Supplementary Note: Effects of interface mutations in a minibinder against a DUF4116 domain-containing protein from Streptobacillus moniliformis

The target is a DUF4116 domain-containing protein from Streptobacillus moniliformis, and the chain modelled may be one domain of it.

Target sequence: MENIKITDKNKAMELLTKGFNNEVVLNGMPQVTDFSEELLADKEVAIALIKQYHHNYEFISEDLKKDKEIGRIYLDIEPRDFQNLHPELRDDFELSKMAVDKWIINLSFVSDRLKDNDEFMRPIIEKDDFRLRYASKRLQEQISKEKEENIGWNVKKDKQQELER

Starting minibinder sequence: GFEGVKKRLKELNEEVIKELDELIAADDVNFDEFEEDYSRRFAEFLAENGGVSHAEVEELMNLYDETMLIAYSKYRAYEYRKRLSQ

Structure prediction before any mutation:
């Protein structure tokens, strides 16, 4: 079996961005395995590959897997796959908040540092206090103690039906 | 009691996964629609079982979240196999 690699960047970009050109019509869309390692380390090529199919992220260079713009493009396409992003991206405050805002289930995959981060976690828990269980043990204990100390809490606590979904 | 509520939720979750498996087998799955339907059924389940404590609701939400992750994993595997067969 012959494995002919695409090594020319101009050719790669033409195949990935022109859609229904003659070569794609005759030979089908190129697969990520058709591209050289050098091209999988090229940011423009990697972005084009991820836009074609976001799971191509698995095959791009390790340095590019940490790239925040690539992470944003990935999440714009399929936020439910946040767990597949590099740990450094799942530790990024902005990207992790974007992911959790798009699909709350992603909260379980944010970094332990963010699960212990008051600025990150408290707005999420204020919106839906049932999500307290995802926070670090420290933050869970601290928030629980705060709620006990606020038993005489003001009129806004009387809106508890809006919080007891 | 709560063990009974939890058992009924597990039965709902099994039913939902079976429905997803049937949609996948029929090549008729739309995961956004599946997620919306399951989320609605879970919300209805919580409303029907309103005698549970806050901590107990958290446990039920864990079961829901775990089931949704299983469902998404099945959908992702189906999509990958479909892509490979094209």
């Amino acid at each position: 079996m012959e494995n002919i690699k695409i090594t020319d960047k101009n050719k790669a970009m033409e195949l990935l961005t022109k859609g229904f050109n003659n070569e794609v019509v005759l030979n089908g869309m190129p697969q990520v395995t058709d591209f050289s390692e050098e091209l999988l380390a090229d940011k423009e090529v990697a972005i084009a590959l991820i836009k074609q199919y976001h799971h191509n992220y698995e095959f791009i260079s390790e340095d590019l897997k940490k790239d925040k713009e690539i992470g944003r493009i990935y999440l714009d396409i399929e936020p439910r796959d946040f767990q597949n992003l590099h740990p450094e991206l799942r530790d990024d405050f902005e990207l992790s908040k974007m992911a959790v805002d798009k699909w709350i289930i992603n909260l379980s995959f944010v970094s332990d540092r963010l699960k212990d981060n008051d600025e990150f976690m408290r707005p999420i828990i204020e919106k839906d206090d049932f999500r307290l269980r995802y926070a670090s043990k420290r933050l869970q204990e601290q928030i629980s103690k705060e709620k006990e100390e606020n038993i005489g809490w003001n009129v806004k606590k009387d809106k508890q039906q809006e919080l007891e979904r | 009691g709560f063990e009974g509520v939890k058992k009924r939720l597990k039965e709902l979750n099994e039913e939902v996964i079976k429905e997803l498996d049937e949609l996948i087998a029929a090549d008729d799955v739309n995961f956004d629609e599946f997620e919306e339907d399951y989320s609605r059924r879970f919300a209805e389940f919580l409303a029907e079982n309103g005698g549970v404590s806050h901590a107990e609701v958290e446990e039920l939400m864990n079961l829901y979240d775990e089931t949704m992750l299983i469902a998404y994993s099945k959908y992702r595997a189906y999509e990958y196999r479909k892509r490979l067969s094209q």

All structures here are predicted, and every effect is computed by comparing a structure prediction model's interface scores for each mutant and its reference; nothing has been measured.

The first mutant changes arginine 83 to histidine, near the end of the binder's third helix, with the starting design as the reference. Scoring this mutation suggests better binding to the target. Arg83 lies against target Tyr53, and His83 keeps that contact. Nearby, binder Glu79 gains a hydrogen bond to the same tyrosine. A plausible reason is that the smaller, aromatic histidine suits a tyrosine neighbour while leaving room for Glu79 to engage it. This mutant becomes the reference.

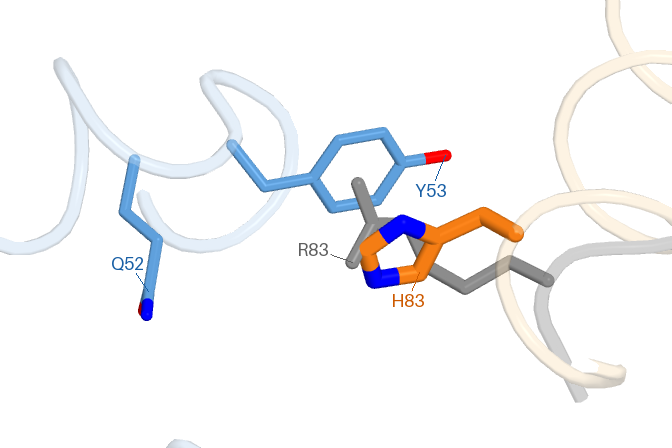
Close-up of arginine 83 to histidine, with the old side chain in gray, the new one in orange and target residues Gln52 and Tyr53 in blue. The close-ups each come from a single predicted structure, whose polar contacts are dashed; the text goes by what most predictions agree on, which may be fewer bonds.

The next mutation, glutamate 79 to leucine, lies one helical turn before His83. Predicted binding to the target after this change is, tentatively, much reduced. In the reference, Glu79 hydrogen-bonds to target Tyr53; Leu79 has only a marginal contact with it. Binder Tyr72 gains a contact with target Glu78, which evidently does not compensate in the model. Leucine has no polar group in its side chain, so the loss of the hydrogen bond probably contributes. The reference stays as it was.

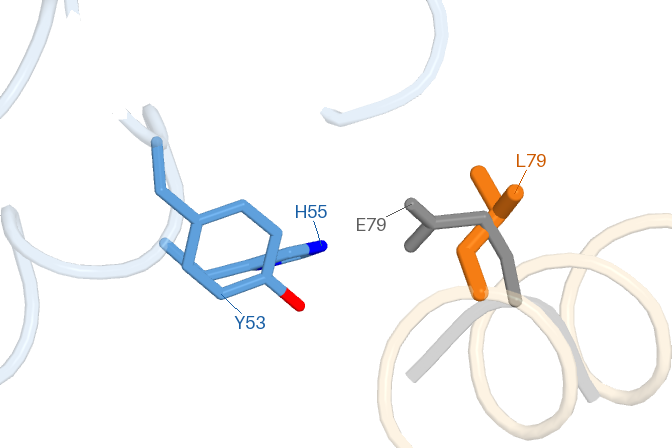
Close-up of glutamate 79 to leucine, with target residues Tyr53 and His55.

Tyrosine 72 to phenylalanine removes a single hydroxyl group from the middle of helix 3. The mutation is predicted to weaken binding. Tyr72 touches target Arg80, Asp81 and Trp103 and hydrogen-bonds to Asp81. Phe72 still lies against Arg80 and Asp81 and adds Glu78, but it loses Trp103 and the hydrogen bond. The hydrogen bond from binder Glu79 to target Tyr53 also disappears. The missing hydroxyl likely explains part of the loss, since phenylalanine cannot offer Asp81 a polar partner. The reference is retained.

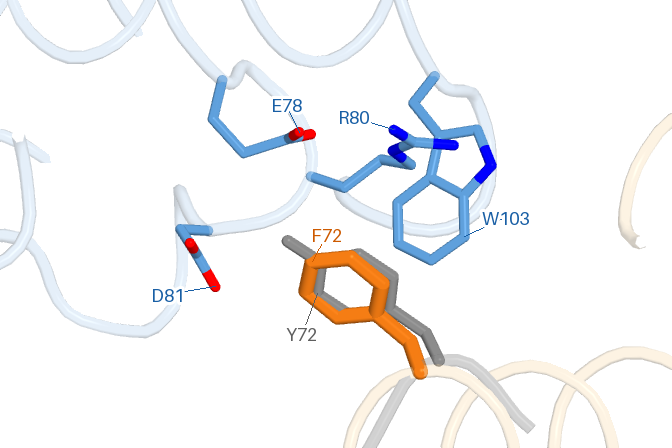
Close-up of tyrosine 72 to phenylalanine, with target residues Glu78, Arg80, Asp81 and Trp103.

Methionine 61 to asparagine alters the part of helix 3 that faces target Phe130. Scoring this mutation suggests far poorer binding to the target. Met61 rests against the phenylalanine ring, a contact between two nonpolar side chains. For the mutant, the model gives no reliable placement of the binder, so no new contacts can be read. The inference is that a short, polar asparagine is a poor substitute beside Phe130. The reference does not change.

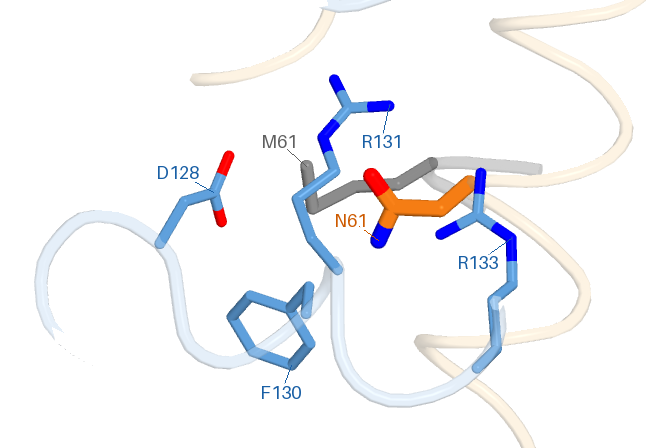
Close-up of methionine 61 to asparagine, with target residues Asp128, Phe130, Arg131 and Arg133.

Glutamate 79 to tyrosine returns to the position that hydrogen-bonds to target Tyr53. Binding to the target after this mutation is predicted, tentatively, to be much reduced. Tyr79 lies against target Tyr53 and His55, and binder Leu84 also reaches Tyr53, yet the hydrogen bond is gone and binder Arg76 loses its packing with His55. More contact therefore does not mean a better score here. As with leucine, the loss of glutamate's hydrogen bond may matter most. The reference is kept.

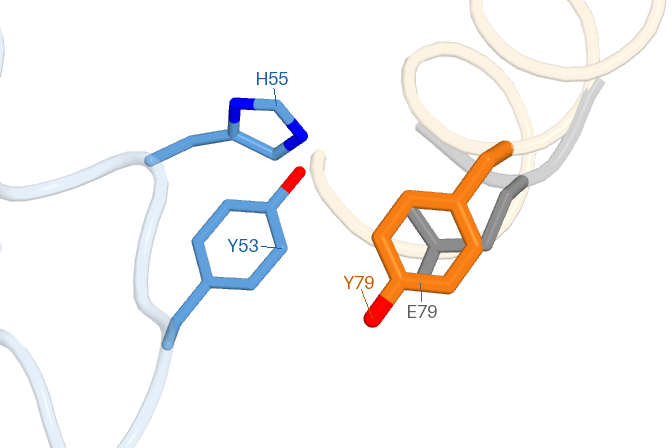
Close-up of glutamate 79 to tyrosine, with target residues Tyr53 and His55.

Histidine 83 to methionine replaces the aromatic ring with a flexible, nonpolar chain. This mutation is predicted to weaken binding greatly. Both His83 and Met83 sit against target Tyr53, so the direct contact survives. What disappears is the neighbouring hydrogen bond between binder Glu79 and Tyr53. That loss may underlie the result, though the contacts alone do not account for its size. The reference remains in place.

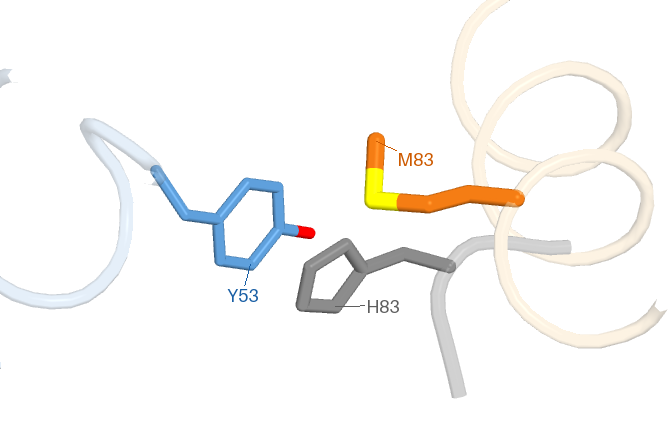
Close-up of histidine 83 to methionine, with target residue Tyr53.

Histidine 83 to phenylalanine keeps an aromatic ring at this site but removes its polar nitrogens. Scoring the mutation suggests poorer binding to the target. Phe83 still lies against target Tyr53, as His83 does, but again the hydrogen bond from binder Glu79 to Tyr53 is lost. An aromatic ring alone therefore seems insufficient, and preserving the Glu79 interaction appears to be part of what this site must do. The reference stands.

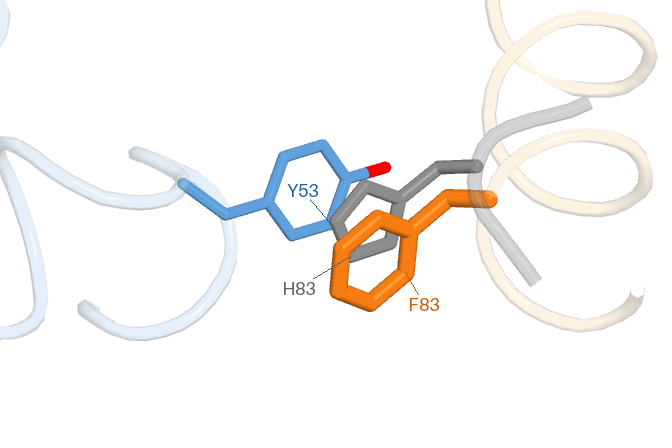
Close-up of histidine 83 to phenylalanine, with target residue Tyr53.

Glutamate 58 to isoleucine exchanges a charged side chain for a branched, nonpolar one on helix 3. Predicted binding to the target after this mutation is, tentatively, improved. Glu58 lies against target Phe130 and Arg133, and Ile58 touches the same two residues. Elsewhere, binder Tyr72 gains contact with target Glu78, and binder Glu79 now also packs against target Tyr53. The likeliest local reason is that isoleucine is a better nonpolar partner for Phe130 than a charged glutamate. This mutant becomes the new reference.

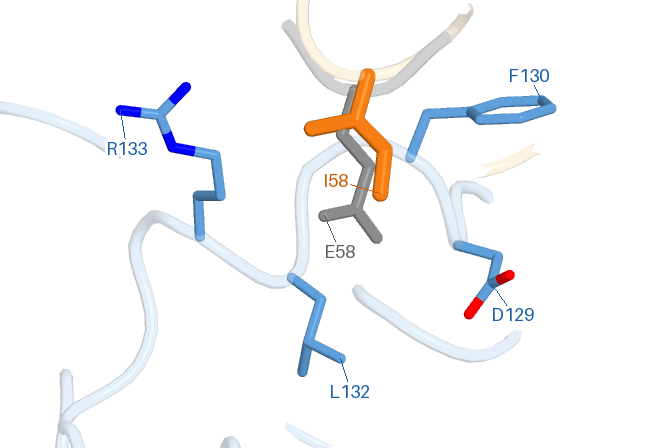
Close-up of glutamate 58 to isoleucine, with target residues Asp129, Phe130, Leu132 and Arg133.

Leucine 69 to phenylalanine enlarges a nonpolar side chain near the centre of helix 3. The mutation is predicted to weaken binding severely. Leu69 fits among target Trp103, Ile105 and Phe109. Phe69 keeps Phe109 and meets Gln83, but loses Trp103 and Ile105. Binder Met68 also loses Trp103, while binder Asp65 gains contact with Ile105. The larger ring probably does not fit the space that leucine fills. The reference is unchanged.

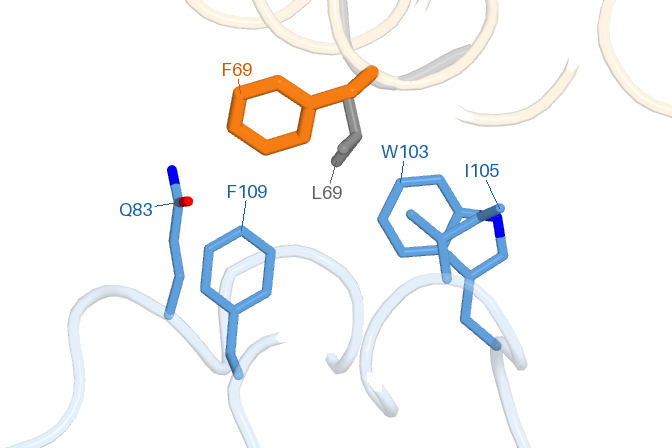
Close-up of leucine 69 to phenylalanine, with target residues Gln83, Trp103, Ile105 and Phe109.

Aspartate 32 to arginine reverses the charge at a site on the binder's second helix. Scoring this mutation suggests poorer binding to the target. Asp32 forms a salt bridge with target Arg80, whereas Arg32 holds no lasting contact with the target. Binder Glu35 loses its packing with Trp103 and binder Asn62 its contact with Arg133, although binder Met61 gains Arg133. Two positive charges repel, which offers a simple reason for the lost salt bridge partner. The reference is not replaced.

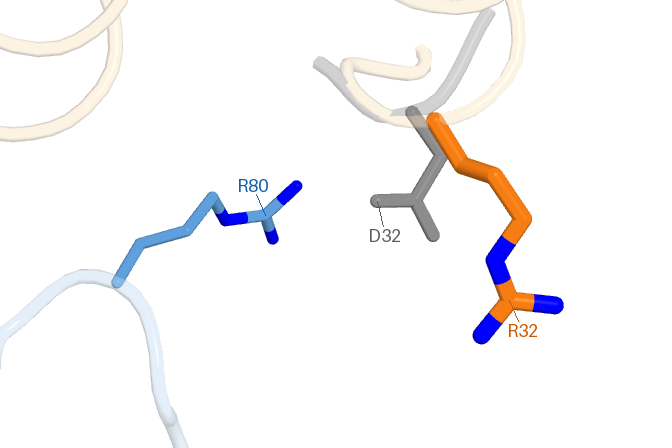
Close-up of aspartate 32 to arginine, with target residue Arg80.

Tyrosine 72 to glutamate puts a negative charge where the aromatic ring had been. Binding to the target after this mutation is predicted, tentatively, to be much reduced. Tyr72 touches target Glu78, Arg80, Asp81 and Trp103 and hydrogen-bonds to Asp81. The model finds no dependable placement for the mutant, so its contacts are unknown. Repulsion from the acidic Glu78 and Asp81, together with the loss of the ring, is a reasonable inference. The reference carries on.

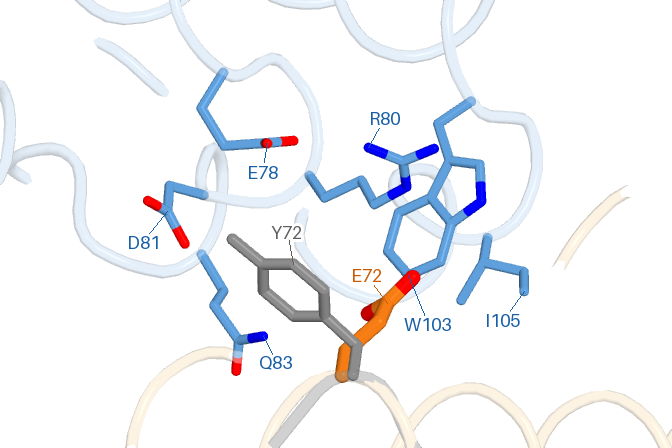
Close-up of tyrosine 72 to glutamate, the variant laid onto the earlier design's pose, with target residues Glu78, Arg80, Asp81, Gln83, Trp103 and Ile105.

Arginine 76 to alanine removes a long, positively charged side chain from helix 3. The mutation is predicted to have about no effect on binding. Arg76 forms a salt bridge with target Asp81 and a hydrogen bond to His55, and packs against both; Ala76 keeps none of this. Binder Asp65 gains contact with target Ile105, but the contacts do not really explain why so large a local loss costs so little. The reference stays.

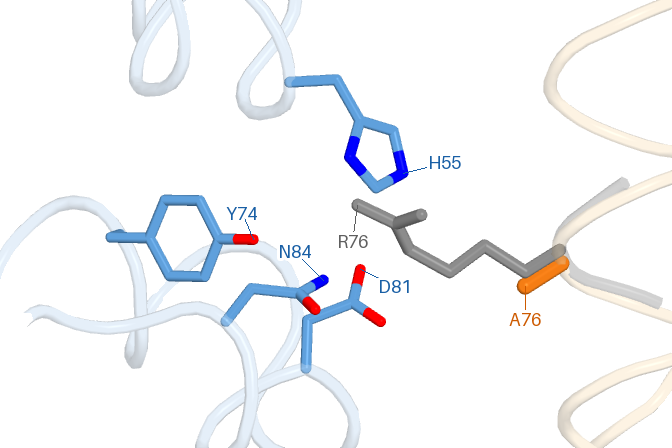
Close-up of arginine 76 to alanine, with target residues His55, Tyr74, Asp81 and Asn84.

Methionine 61 to lysine places a positive charge opposite target Phe130. Scoring this mutation suggests far poorer binding to the target. Met61 gives the phenylalanine a nonpolar neighbour. With Lys61 the predicted placement is too uncertain to read, as with asparagine. Lysine's charge is probably unwelcome here, with the target's Arg131 and Arg133 also close by. The reference persists.

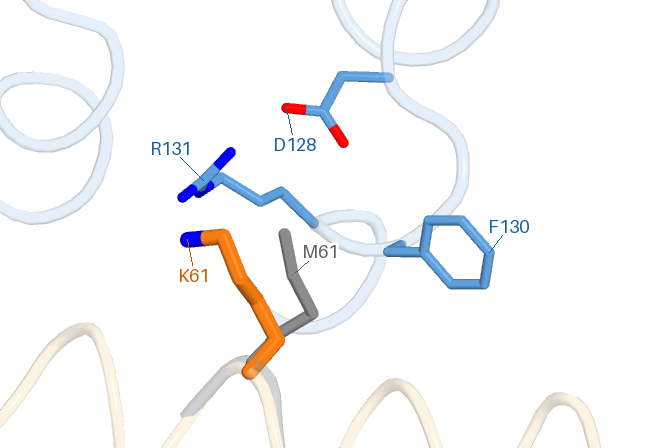
Close-up of methionine 61 to lysine, the variant laid onto the earlier design's pose, with target residues Asp128, Phe130 and Arg131.

Methionine 61 to phenylalanine keeps the site nonpolar and adds an aromatic ring. Predicted binding to the target after this mutation is, tentatively, improved. Met61 touches only target Phe130; Phe61 touches both Phe130 and Arg131. Binder Asp65, one turn further along, gains contact with target Ile105. The broader nonpolar surface of phenylalanine plausibly suits Phe130 better. This mutant is carried forward as the reference.

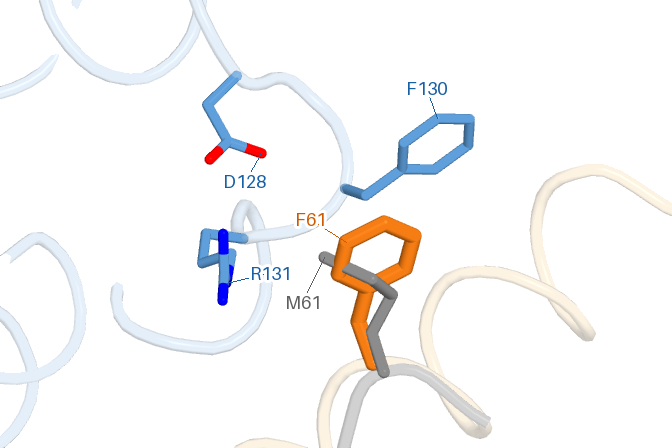
Close-up of methionine 61 to phenylalanine, with target residues Asp128, Phe130 and Arg131.

Histidine 83 to tyrosine tests another aromatic side chain beside target Tyr53. The mutation is predicted to leave binding about unchanged. Tyr83 lies against Tyr53 just as His83 does, and the hydrogen bond from binder Glu79 to Tyr53 is not lost, unlike in the methionine and phenylalanine mutants. A ring that carries a polar group thus appears acceptable. The reference is held.

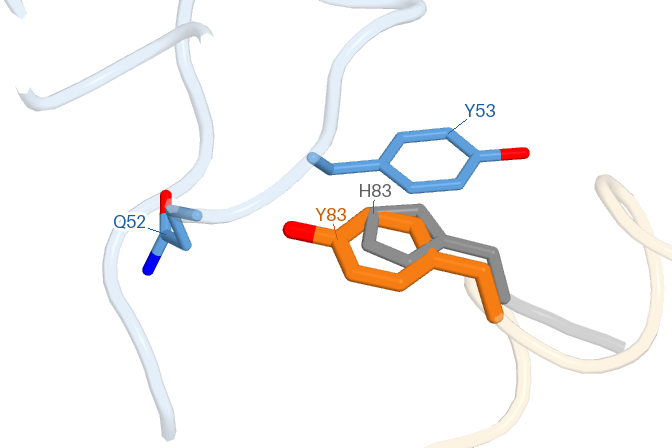
Close-up of histidine 83 to tyrosine, with target residues Gln52 and Tyr53.

Valine 57 to methionine lengthens a nonpolar side chain on helix 3. Scoring this mutation suggests nearly unchanged binding to the target. Val57 and Met57 both lie against target Phe130, and binder His54 gains contact with target Asp129. Since one nonpolar side chain replaces another against the same partner, a small effect is unsurprising. The reference does not move.

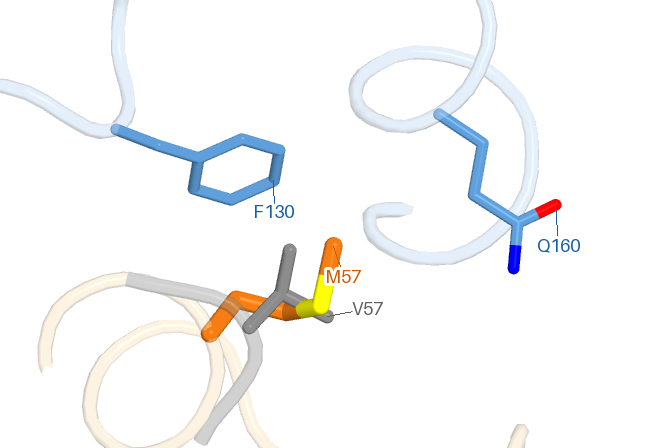
Close-up of valine 57 to methionine, with target residues Phe130 and Gln160.

Glutamate 35 to proline removes a charged side chain from helix 2. Binding to the target after this mutation is predicted, tentatively, to be reduced. Glu35 forms a salt bridge with target Arg80 and a hydrogen bond to Trp103; Pro35 only grazes Arg80. Proline has no charge to offer the arginine, which likely accounts for at least part of the loss. The reference is maintained.

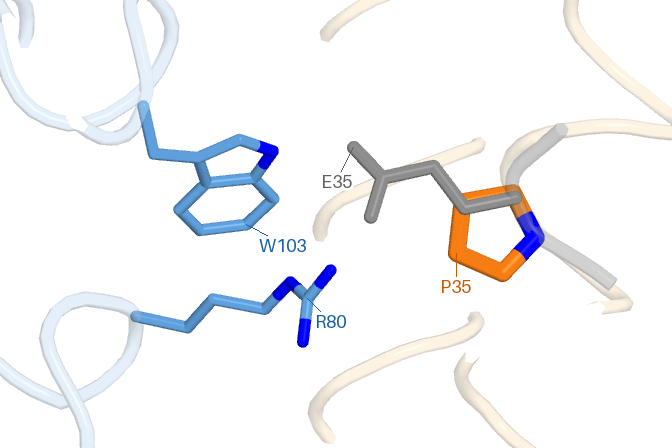
Close-up of glutamate 35 to proline, with target residues Arg80 and Trp103.

Phenylalanine 31 to isoleucine trims an aromatic side chain on helix 2. The mutation is predicted to have almost no effect on binding. Phe31 lies against target Arg80, while Ile31 makes only slight contact with it, and binder Met68 loses Trp103. Arg80 still has acidic partners in binder Asp32 and Glu35, which may be why the ring is dispensable. The reference is again kept.

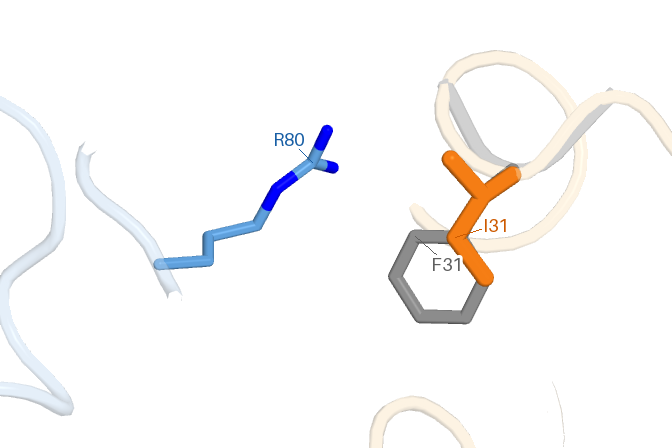
Close-up of phenylalanine 31 to isoleucine, with target residue Arg80.

The best design is therefore the starting minibinder with histidine 83, isoleucine 58 and phenylalanine 61, and it is predicted to bind far better than the start.

Final minibinder sequence: GFEGVKKRLKELNEEVIKELDELIAADDVNFDEFEEDYSRRFAEFLAENGGVSHAEVIELFNLYDETMLIAYSKYRAYEYRKHLSQ

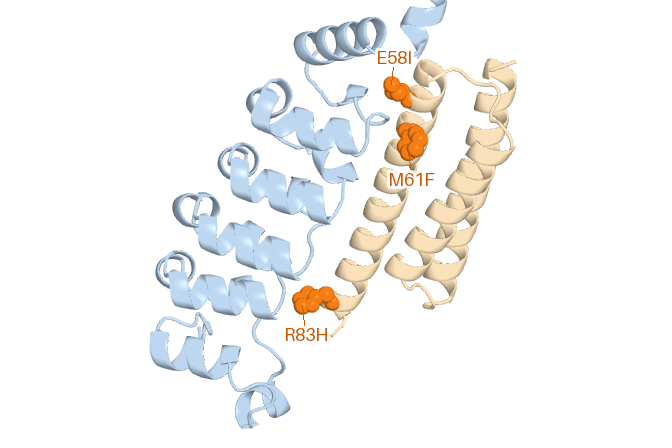
The whole final complex, with the target in pale blue, the binder in pale orange and the side chains that differ from the start as orange spheres.

Taken together, the predictions favor a binder that meets this target with two kinds of chemistry. Around target Phe130, helix 3 should be nonpolar: phenylalanine is favored at position 61 and isoleucine at 58, either valine or methionine serves at 57, and asparagine or lysine at 61 should be avoided. Position 69 favors leucine, which fits beside target Trp103, Ile105 and Phe109 where phenylalanine does not.

Around target Arg80, acidic side chains at positions 32 and 35 are favored, and a positive charge at 32 is not. Position 72 calls for tyrosine, whose ring and hydroxyl both appear useful beside Arg80 and Asp81. At target Tyr53, glutamate 79 is worth preserving, and position 83 favors histidine or tyrosine over methionine or phenylalanine. Positions 31 and 76 appear tolerant of the single substitutions tried, despite the contacts lost. A contact count is thus a poor guide by itself: what the predictions reward is nonpolar surface against Phe130, negative charge near Arg80 and an intact polar link to Tyr53.